# Shaping a nanobody against a bacterial Lrp/AsnC family regulator

The surface this nanobody covers combines helices, loops and an exposed strand on its target, a bacterial transcriptional regulator of the Lrp/AsnC family. It offers hydrophobic side chains, charged groups and backbone atoms available for hydrogen bonding.

Target sequence: MESLDATDRQILNELQSDGRVSHAELAARVGLSTSACHRRVRRLEAGGFIAGYAMIVNRKAIGRDLDVFVEVSLLSQSKESLRLFESEVGDCPEVLSCHLVAGDADYLLHLAVKDHRDFERIFNRYLSRFTGVSRLRSSFAIRTVHETTRHVL

Starting nanobody: QVQLVESGGGLVQAGGSLRLSCAASGSDLRDFQVGWYRQAPGKQRELVAAILPDGVTKYGDFVKGRFTISRGNAKNTVYLQMNSLSVEDTAVYYCAALRLVEPFEAQGYWGQGTQVTVSS

A model of the two together, with the target as the first chain:
Amino acid sequence: MESLDATDRQILNELQSDGRVSHAELAARVGLSTSACHRRVRRLEAGGFIAGYAMIVNRKAIGRDLDVFVEVSLLSQSKESLRLFESEVGDCPEVLSCHLVAGDADYLLHLAVKDHRDFERIFNRYLSRFTGVSRLRSSFAIRTVHETTRHVL
Amino acid sequence: QVQLVESGGGLVQAGGSLRLSCAASGSDLRDFQVGWYRQAPGKQRELVAAILPDGVTKYGDFVKGRFTISRGNAKNTVYLQMNSLSVEDTAVYYCAALRLVEPFEAQGYWGQGTQVTVSS
């Protein structure tokens, strides 16, 4: 089992805060030489601890500040039925996540949309057309209480 | 509340045809997604066919062009025409309908099923 040491955790914490930081500046922050820091970051990338780098879009600025959570239950739990549904979910670009869950529903979807009218369009175009649905229930977030991509290490 | 009643099942020889009917009482089906599902003993329920309100149809892979789902002239009926039946098609066939509910919800209804038995 490959494990993270304290310096590795510090590097990952810093990169989660500032993914554009230079290796020289990162090295200074974590108490390493630039060359040692560079080798550690490469090792973390090669080891799969760093999955990638991406900018984070400001959702309010692009007008997608409405979160909608959609619970879906299916008529059939066969593997073919699940794969068909999951393929249909994949066709909807506004879906940020889709999880197979335990409980009353089979799936929980999270969508980010402009407003209720935009959601009506997306619902009619995609969600209402899902094959094999037994129940579908949409819940609109009133406000976001907490949201982060960070994992404190 | 929507109640669905399937009919038209029965015993048929391999290679034969059957037409299943699904009728809703108390509602019409024109604005519903309607589908046929089947379940053989000891097997999981599987999609046979579905028809959307706009007439788009979808079929399970095993159908291979042998079955056709359609809406009837009556606003409360949907049919499944089954041709070239084989022993593997023996199952209970269920009608299911999905009703859109405001705001932005959907509720499904499920019939009691009709038995189809294909003899060799």

The target's helices supply F119 and F123, along with charged residues including E80, E88 and R129. Its loops carry L75 and the stretch from F130 to V133, which leads into the strand beginning at S134. The binder's CDR3 loop lies along this strand, its CDR2 loop faces E88 and R129, and its framework covers L75.

Numbering is sequential along each chain and follows no antibody scheme. All structures and binding effects here are computed, not measured. Each variant is compared with the parent, the best design so far, which is initially the starting nanobody.

## 1. D54Y

In the binder's CDR2, D54 forms a salt bridge with target R129. The predicted effect of D54Y on binding, judged against the parent, is a reduction. Tyrosine only grazes R129, and binder R45 loses its hydrogen bond to the backbone of target L75. The neutral ring probably cannot replace the attraction between opposite charges, and D54 stays.

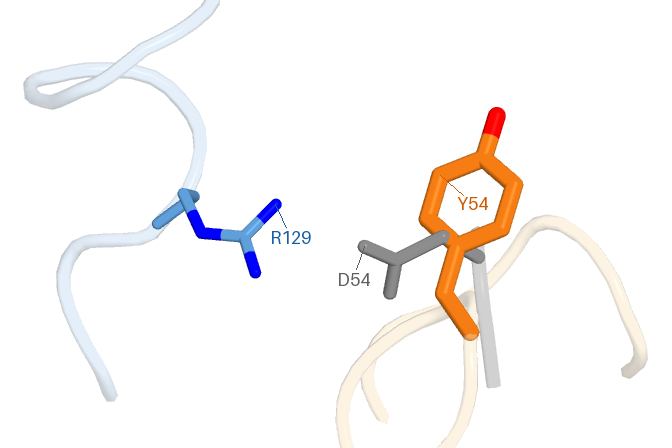
D54Y beside target R129, with the old side chain in gray, the new one in orange and the target in blue. Only one of the repeated predictions is pictured each time, with dashes for its possible hydrogen bonds; the text follows the consensus of the predictions, so the two can differ.

## 2. L52K

Binder L52, also in CDR2, rests against target R129. L52K is predicted to leave binding essentially unchanged. Lysine keeps that packing, forms a salt bridge with target E88, and hydrogen bonds to T131 and the R129 backbone. The cost of taking a charged group out of water may offset these additions. The change is not kept.

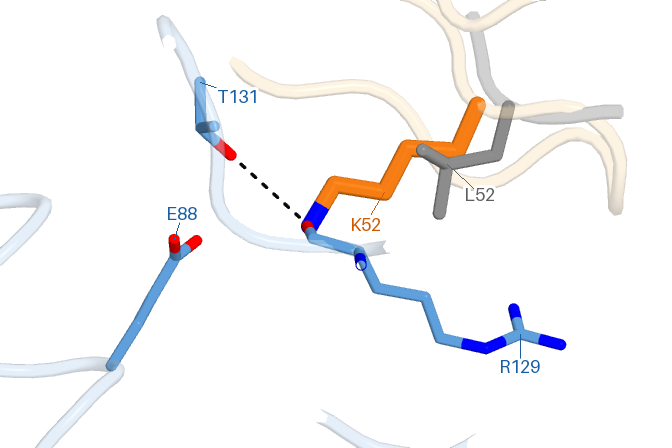
L52K with target E88, R129 and T131.

## 3. K58V

K58 of CDR2 makes a salt bridge with target E88 and lies against target T131. The K58V variant is expected to bind on par with the parent. Valine retains the T131 contact but gives up the charge pair, while binder L98 gains contact with target S134. The salt bridge appears dispensable, though without a gain the parent stands.

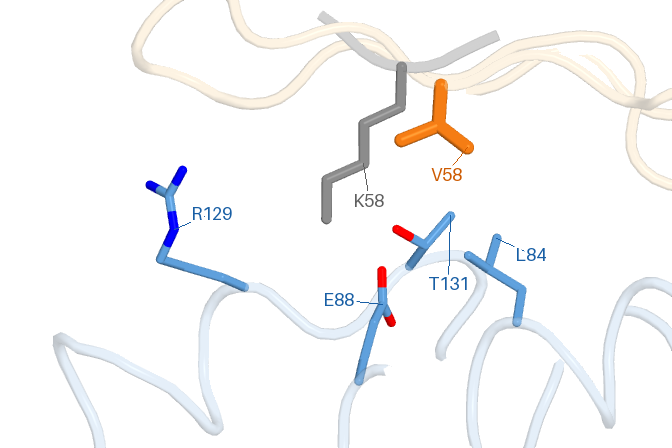
K58V with target L84, E88, R129 and T131.

## 4. V56E

V56 in CDR2 makes only marginal contact with target R129. When modelled, V56E neither helps nor hurts binding. Glutamate forms a salt bridge with R129, but that arginine already has a partner in binder D54, so another acid may add little. Valine is retained.

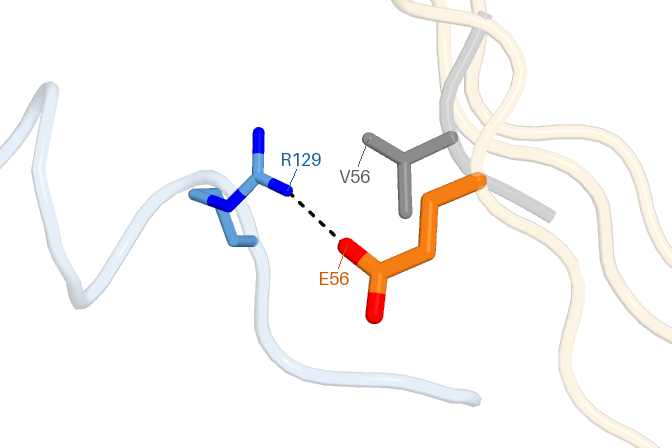
V56E beside target R129.

## 5. Q107Y

Q107 in CDR3 brushes S134 and R135 on the target strand. With Q107Y, the binder is expected to bind about as tightly as before. Tyrosine just reaches S134, and the bond from binder R45 to the target L75 backbone disappears. Neither side chain engages the strand much, which probably explains the indifference. The parent is unchanged.

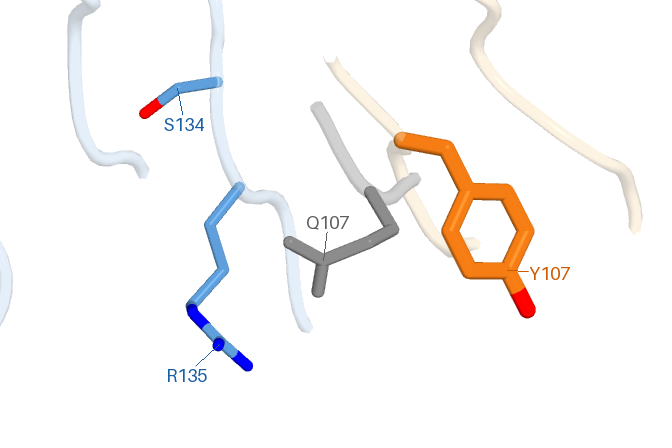
Q107Y with target S134 and R135.

## 6. D54Q

D54Q puts a neutral amide in place of the CDR2 acid that pairs with target R129. Predicted affinity for the target worsens. Glutamine makes scant contact with the arginine, and the change is dropped. Taken with D54Y, this suggests that hydrogen bonding ability is not enough here and that the negative charge matters.

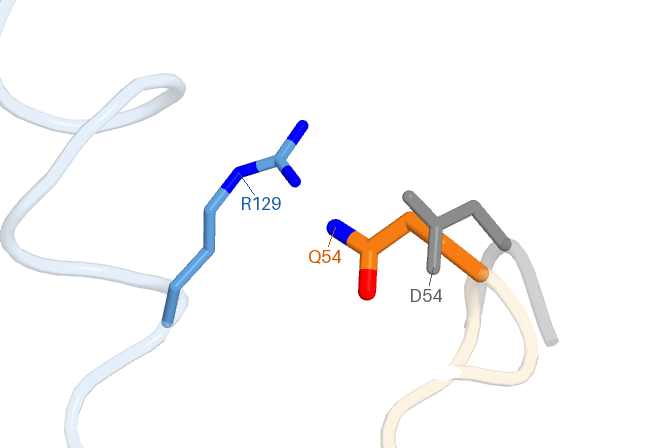
D54Q beside target R129.

## 7. L52W

L52W enlarges the CDR2 side chain that leans on target R129. Its computed effect on binding, relative to the parent, is neutral. Tryptophan covers target R129 and T131 and hydrogen bonds to the S128 backbone. Packing also grows elsewhere, but binder Q33 loses its bond to the backbone of target G132. Gains and losses may cancel, and leucine stays.

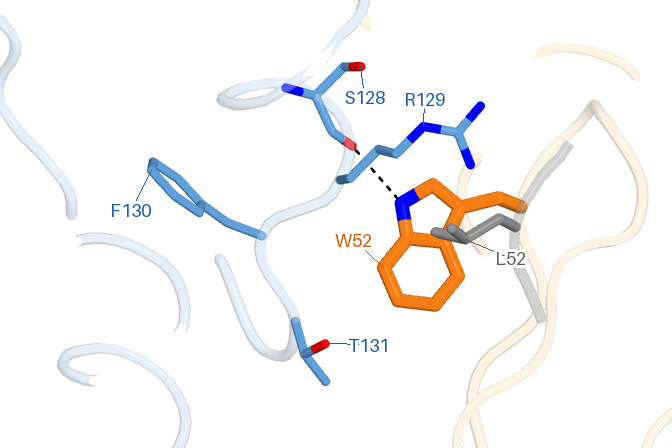
L52W with target S128, R129, F130 and T131.

## 8. V56G

V56G removes the CDR2 side chain that skims target R129. The change is predicted to weaken binding and is not kept. Glycine has no stable target contact, and binder R45 loses its bond to the target L75 backbone. Since valine touches so little and glutamate serves equally well, the cause may be indirect: glycine allows more backbone motion and could loosen the loop that presents D54.

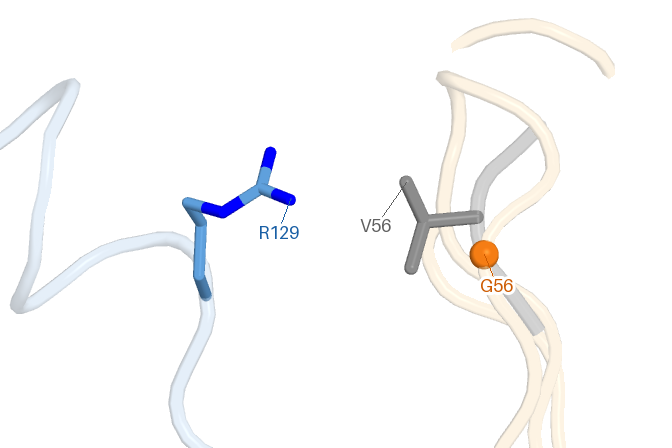
V56G beside target R129.

## 9. F104I

F104 in CDR3 nestles against target F119, E120, F123 and F140, and its backbone hydrogen bonds to target S138. The F104I variant is predicted to bind about as well as the parent. Isoleucine merely grazes target L136 and R137. In the altered pose, however, binder P103 meets target F123, binder F62 meets target E80, and binder A106 meets target S134. These contacts may compensate for the missing ring. The parent stands.

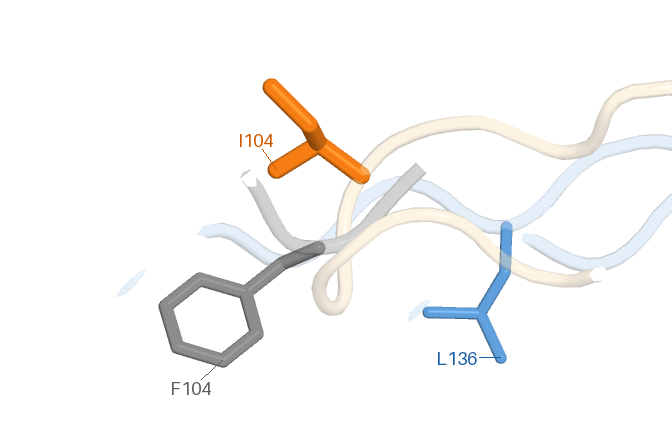
F104I near target L136, with the old binder laid onto the new pose.

## 10. F104L

F104L puts a different aliphatic residue in place of the ring that contacts target F119, E120, F123 and F140. In the calculation, it neither aids nor harms binding. Leucine settles against target F123, L136 and S138, and binder F62 again reaches target E80. The position seems to tolerate several packing arrangements. This change is also set aside.

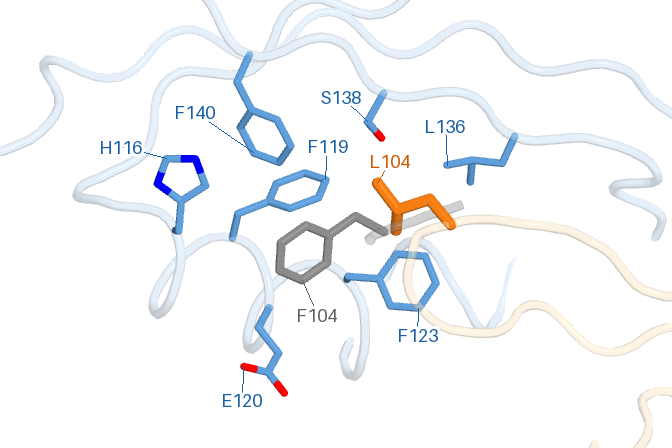
F104L with target H116, F119, E120, F123, L136, S138 and F140.

## 11. K58Y

K58Y replaces the CDR2 lysine that pairs with target E88 and touches T131. The binder is expected to hold on about as tightly as the parent. Tyrosine trades those contacts for packing against target L84, and binder L98 picks up target S134. As with valine, nonpolar contact may make up for the lost salt bridge. K58 remains.

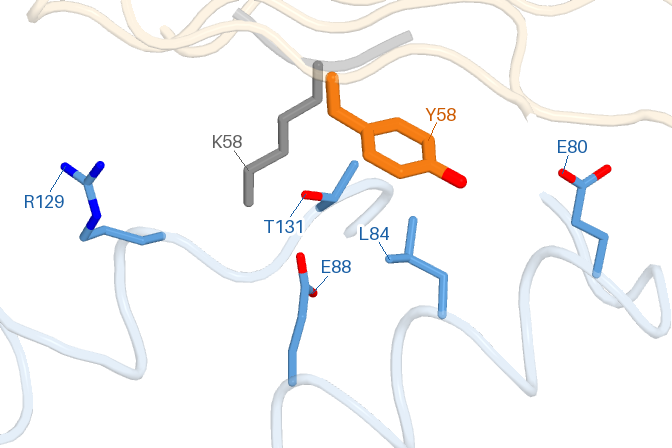
K58Y with target E80, L84, E88, R129 and T131.

## 12. Q107R

Q107R adds a positive charge where CDR3 lightly touches target S134 and R135. Predicted affinity is maintained. Arginine, like tyrosine, makes only glancing contact with S134, supporting the view that this side chain contributes little to the interface. The change is not carried forward.

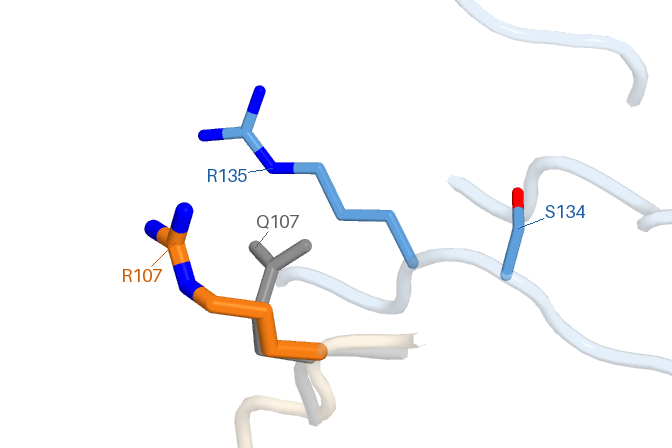
Q107R with target S134 and R135.

## 13. K58E

K58E reverses the charge of the CDR2 residue that contacts target E88 and T131. The predicted effect on binding is a large reduction, and the change is rejected. The variant cannot be placed reliably on the target, so its contacts are unknown. Repulsion from E88 is a plausible cause, since uncharged valine and tyrosine are both tolerated. Losing an attraction can cost much less than introducing a repulsion.

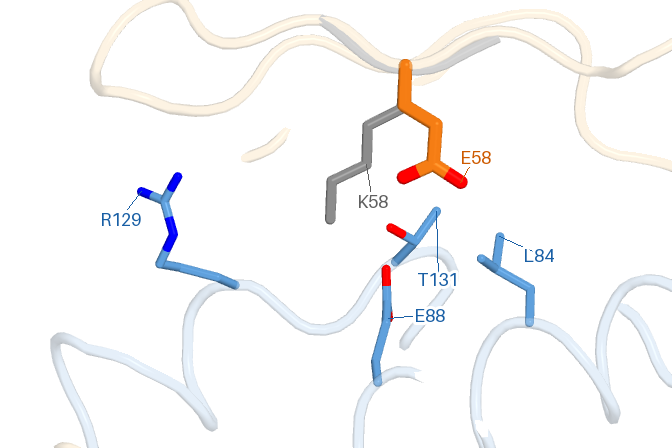
K58E laid onto the parent's pose, with target L84, E88, R129 and T131.

## 14. F104Y

F104Y adds a hydroxyl to the CDR3 ring that sits against target F119, E120, F123 and F140. The change is predicted to strengthen binding, and this variant becomes the parent.

In this model, tyrosine has only faint contact with target L136 and R137, so its own contacts do not explain the gain. Binder F62 now touches target E80, binder E46 no longer sits near that like charge, and binder R45 loses its bond to the target L75 backbone. The same shifts accompany F104I without any benefit, leaving the reason open.

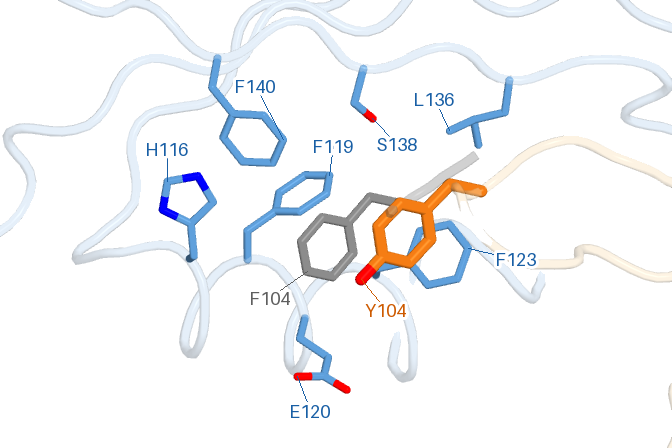
F104Y with target H116, F119, E120, F123, L136, S138 and F140.

## 15. D54T

In the parent carrying F104Y, binder D54 still forms its salt bridge with target R129. The D54T variant is expected to bind far more weakly than this parent. Threonine hardly reaches the arginine, so loss of the charge pair is again the likely cause. Its branching near the backbone might also strain the loop, but the contacts do not explain the larger penalty. D54 is kept.

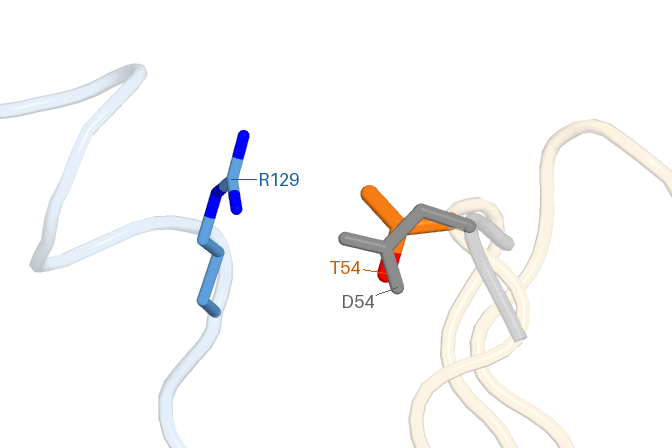
D54T beside target R129.

## 16. A106L

In the current parent, the small A106 of CDR3 rests against target S134. When modelled, A106L helps binding, making F104Y+A106L the parent.

Leucine reaches target F123, S128 and L136, and its backbone hydrogen bonds to that of L136. Elsewhere, binder R45 regains its bond to the target L75 backbone and binder K58 bonds to target T131, while binder Q33 and Y37 give up some contacts. The larger side chain probably buries hydrophobic surface between helix and strand that alanine cannot fill.

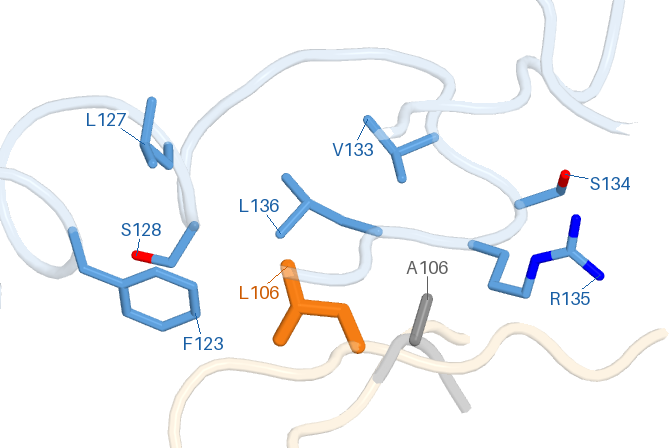
A106L with target F123, L127, S128, V133, S134, R135 and L136.

## 17. L98T

L98 in CDR3 makes a nonpolar contact with target V133. With L98T, the binder is expected to bind more tightly, and the change is kept.

Threonine hydrogen bonds to the V133 backbone, while binder L106 now packs against V133 and releases target S128. Binder Q33 recovers its bond to the target G132 backbone and binder Y37 its contact with target S76, although the bonds just gained by R45 and K58 are lost. A smaller polar residue likely suits this spot because it satisfies a backbone group while L106 covers the hydrophobic side chain.

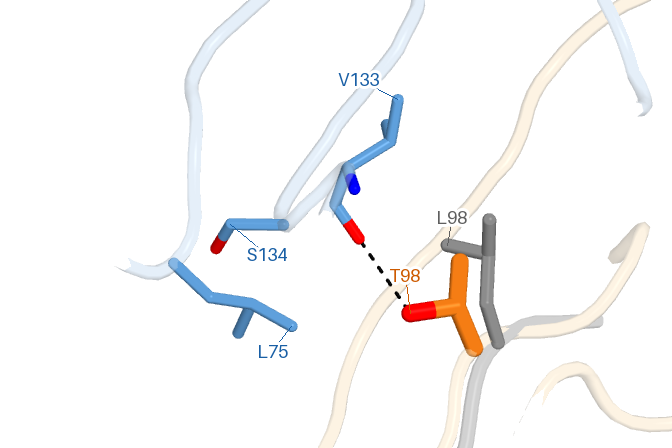
L98T with target L75, V133 and S134.

## The resulting design

The best design is F104Y+A106L+L98T, which is predicted to bind far better than the starting nanobody.

Final sequence: QVQLVESGGGLVQAGGSLRLSCAASGSDLRDFQVGWYRQAPGKQRELVAAILPDGVTKYGDFVKGRFTISRGNAKNTVYLQMNSLSVEDTAVYYCAATRLVEPYELQGYWGQGTQVTVSS

Its interface is modelled with confidence. Here binder Y104 lies against target F119, E120, F123 and F140 and pairs its backbone with S138, contacts it lacks in the model of F104Y alone. A residue's modelled position can depend on the changes around it.

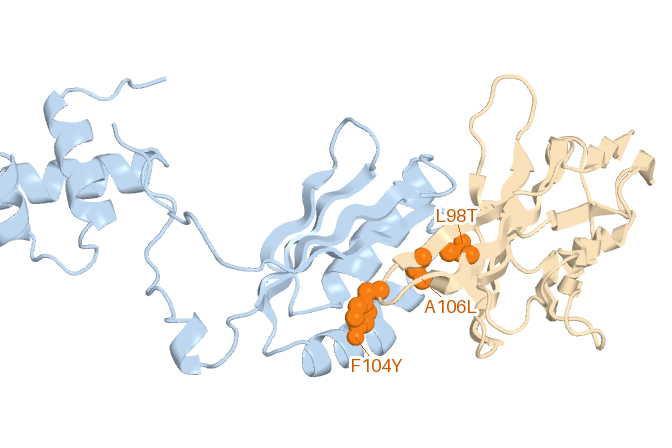
The final complex, with the target in pale blue, the binder in pale orange and the changed side chains T98, Y104 and L106 as orange spheres.

## What this target wants from a binder

The predictions favor a CDR3 that follows the target strand, with the backbone at binder positions 104, 106 and 108 bonding to target S138, L136 and S134. They prefer tyrosine at 104, a larger hydrophobic residue such as leucine at 106, and a small hydrogen bonding residue such as threonine at 98. Binder Y37, A96 and W110 cover target L75, and binder Q33 holds the backbone of target F130 and G132, though no variant tests these positions.

In CDR2, the predictions favor aspartate at 54, opposite target R129. Binder positions 52 and 58 are more permissive, as is 107 in CDR3, and extra salt bridges from 52 or 56 bring no predicted gain. The changes to avoid are neutral replacements for D54, glycine at 56, and a negative charge at 58, where the binder faces target E88.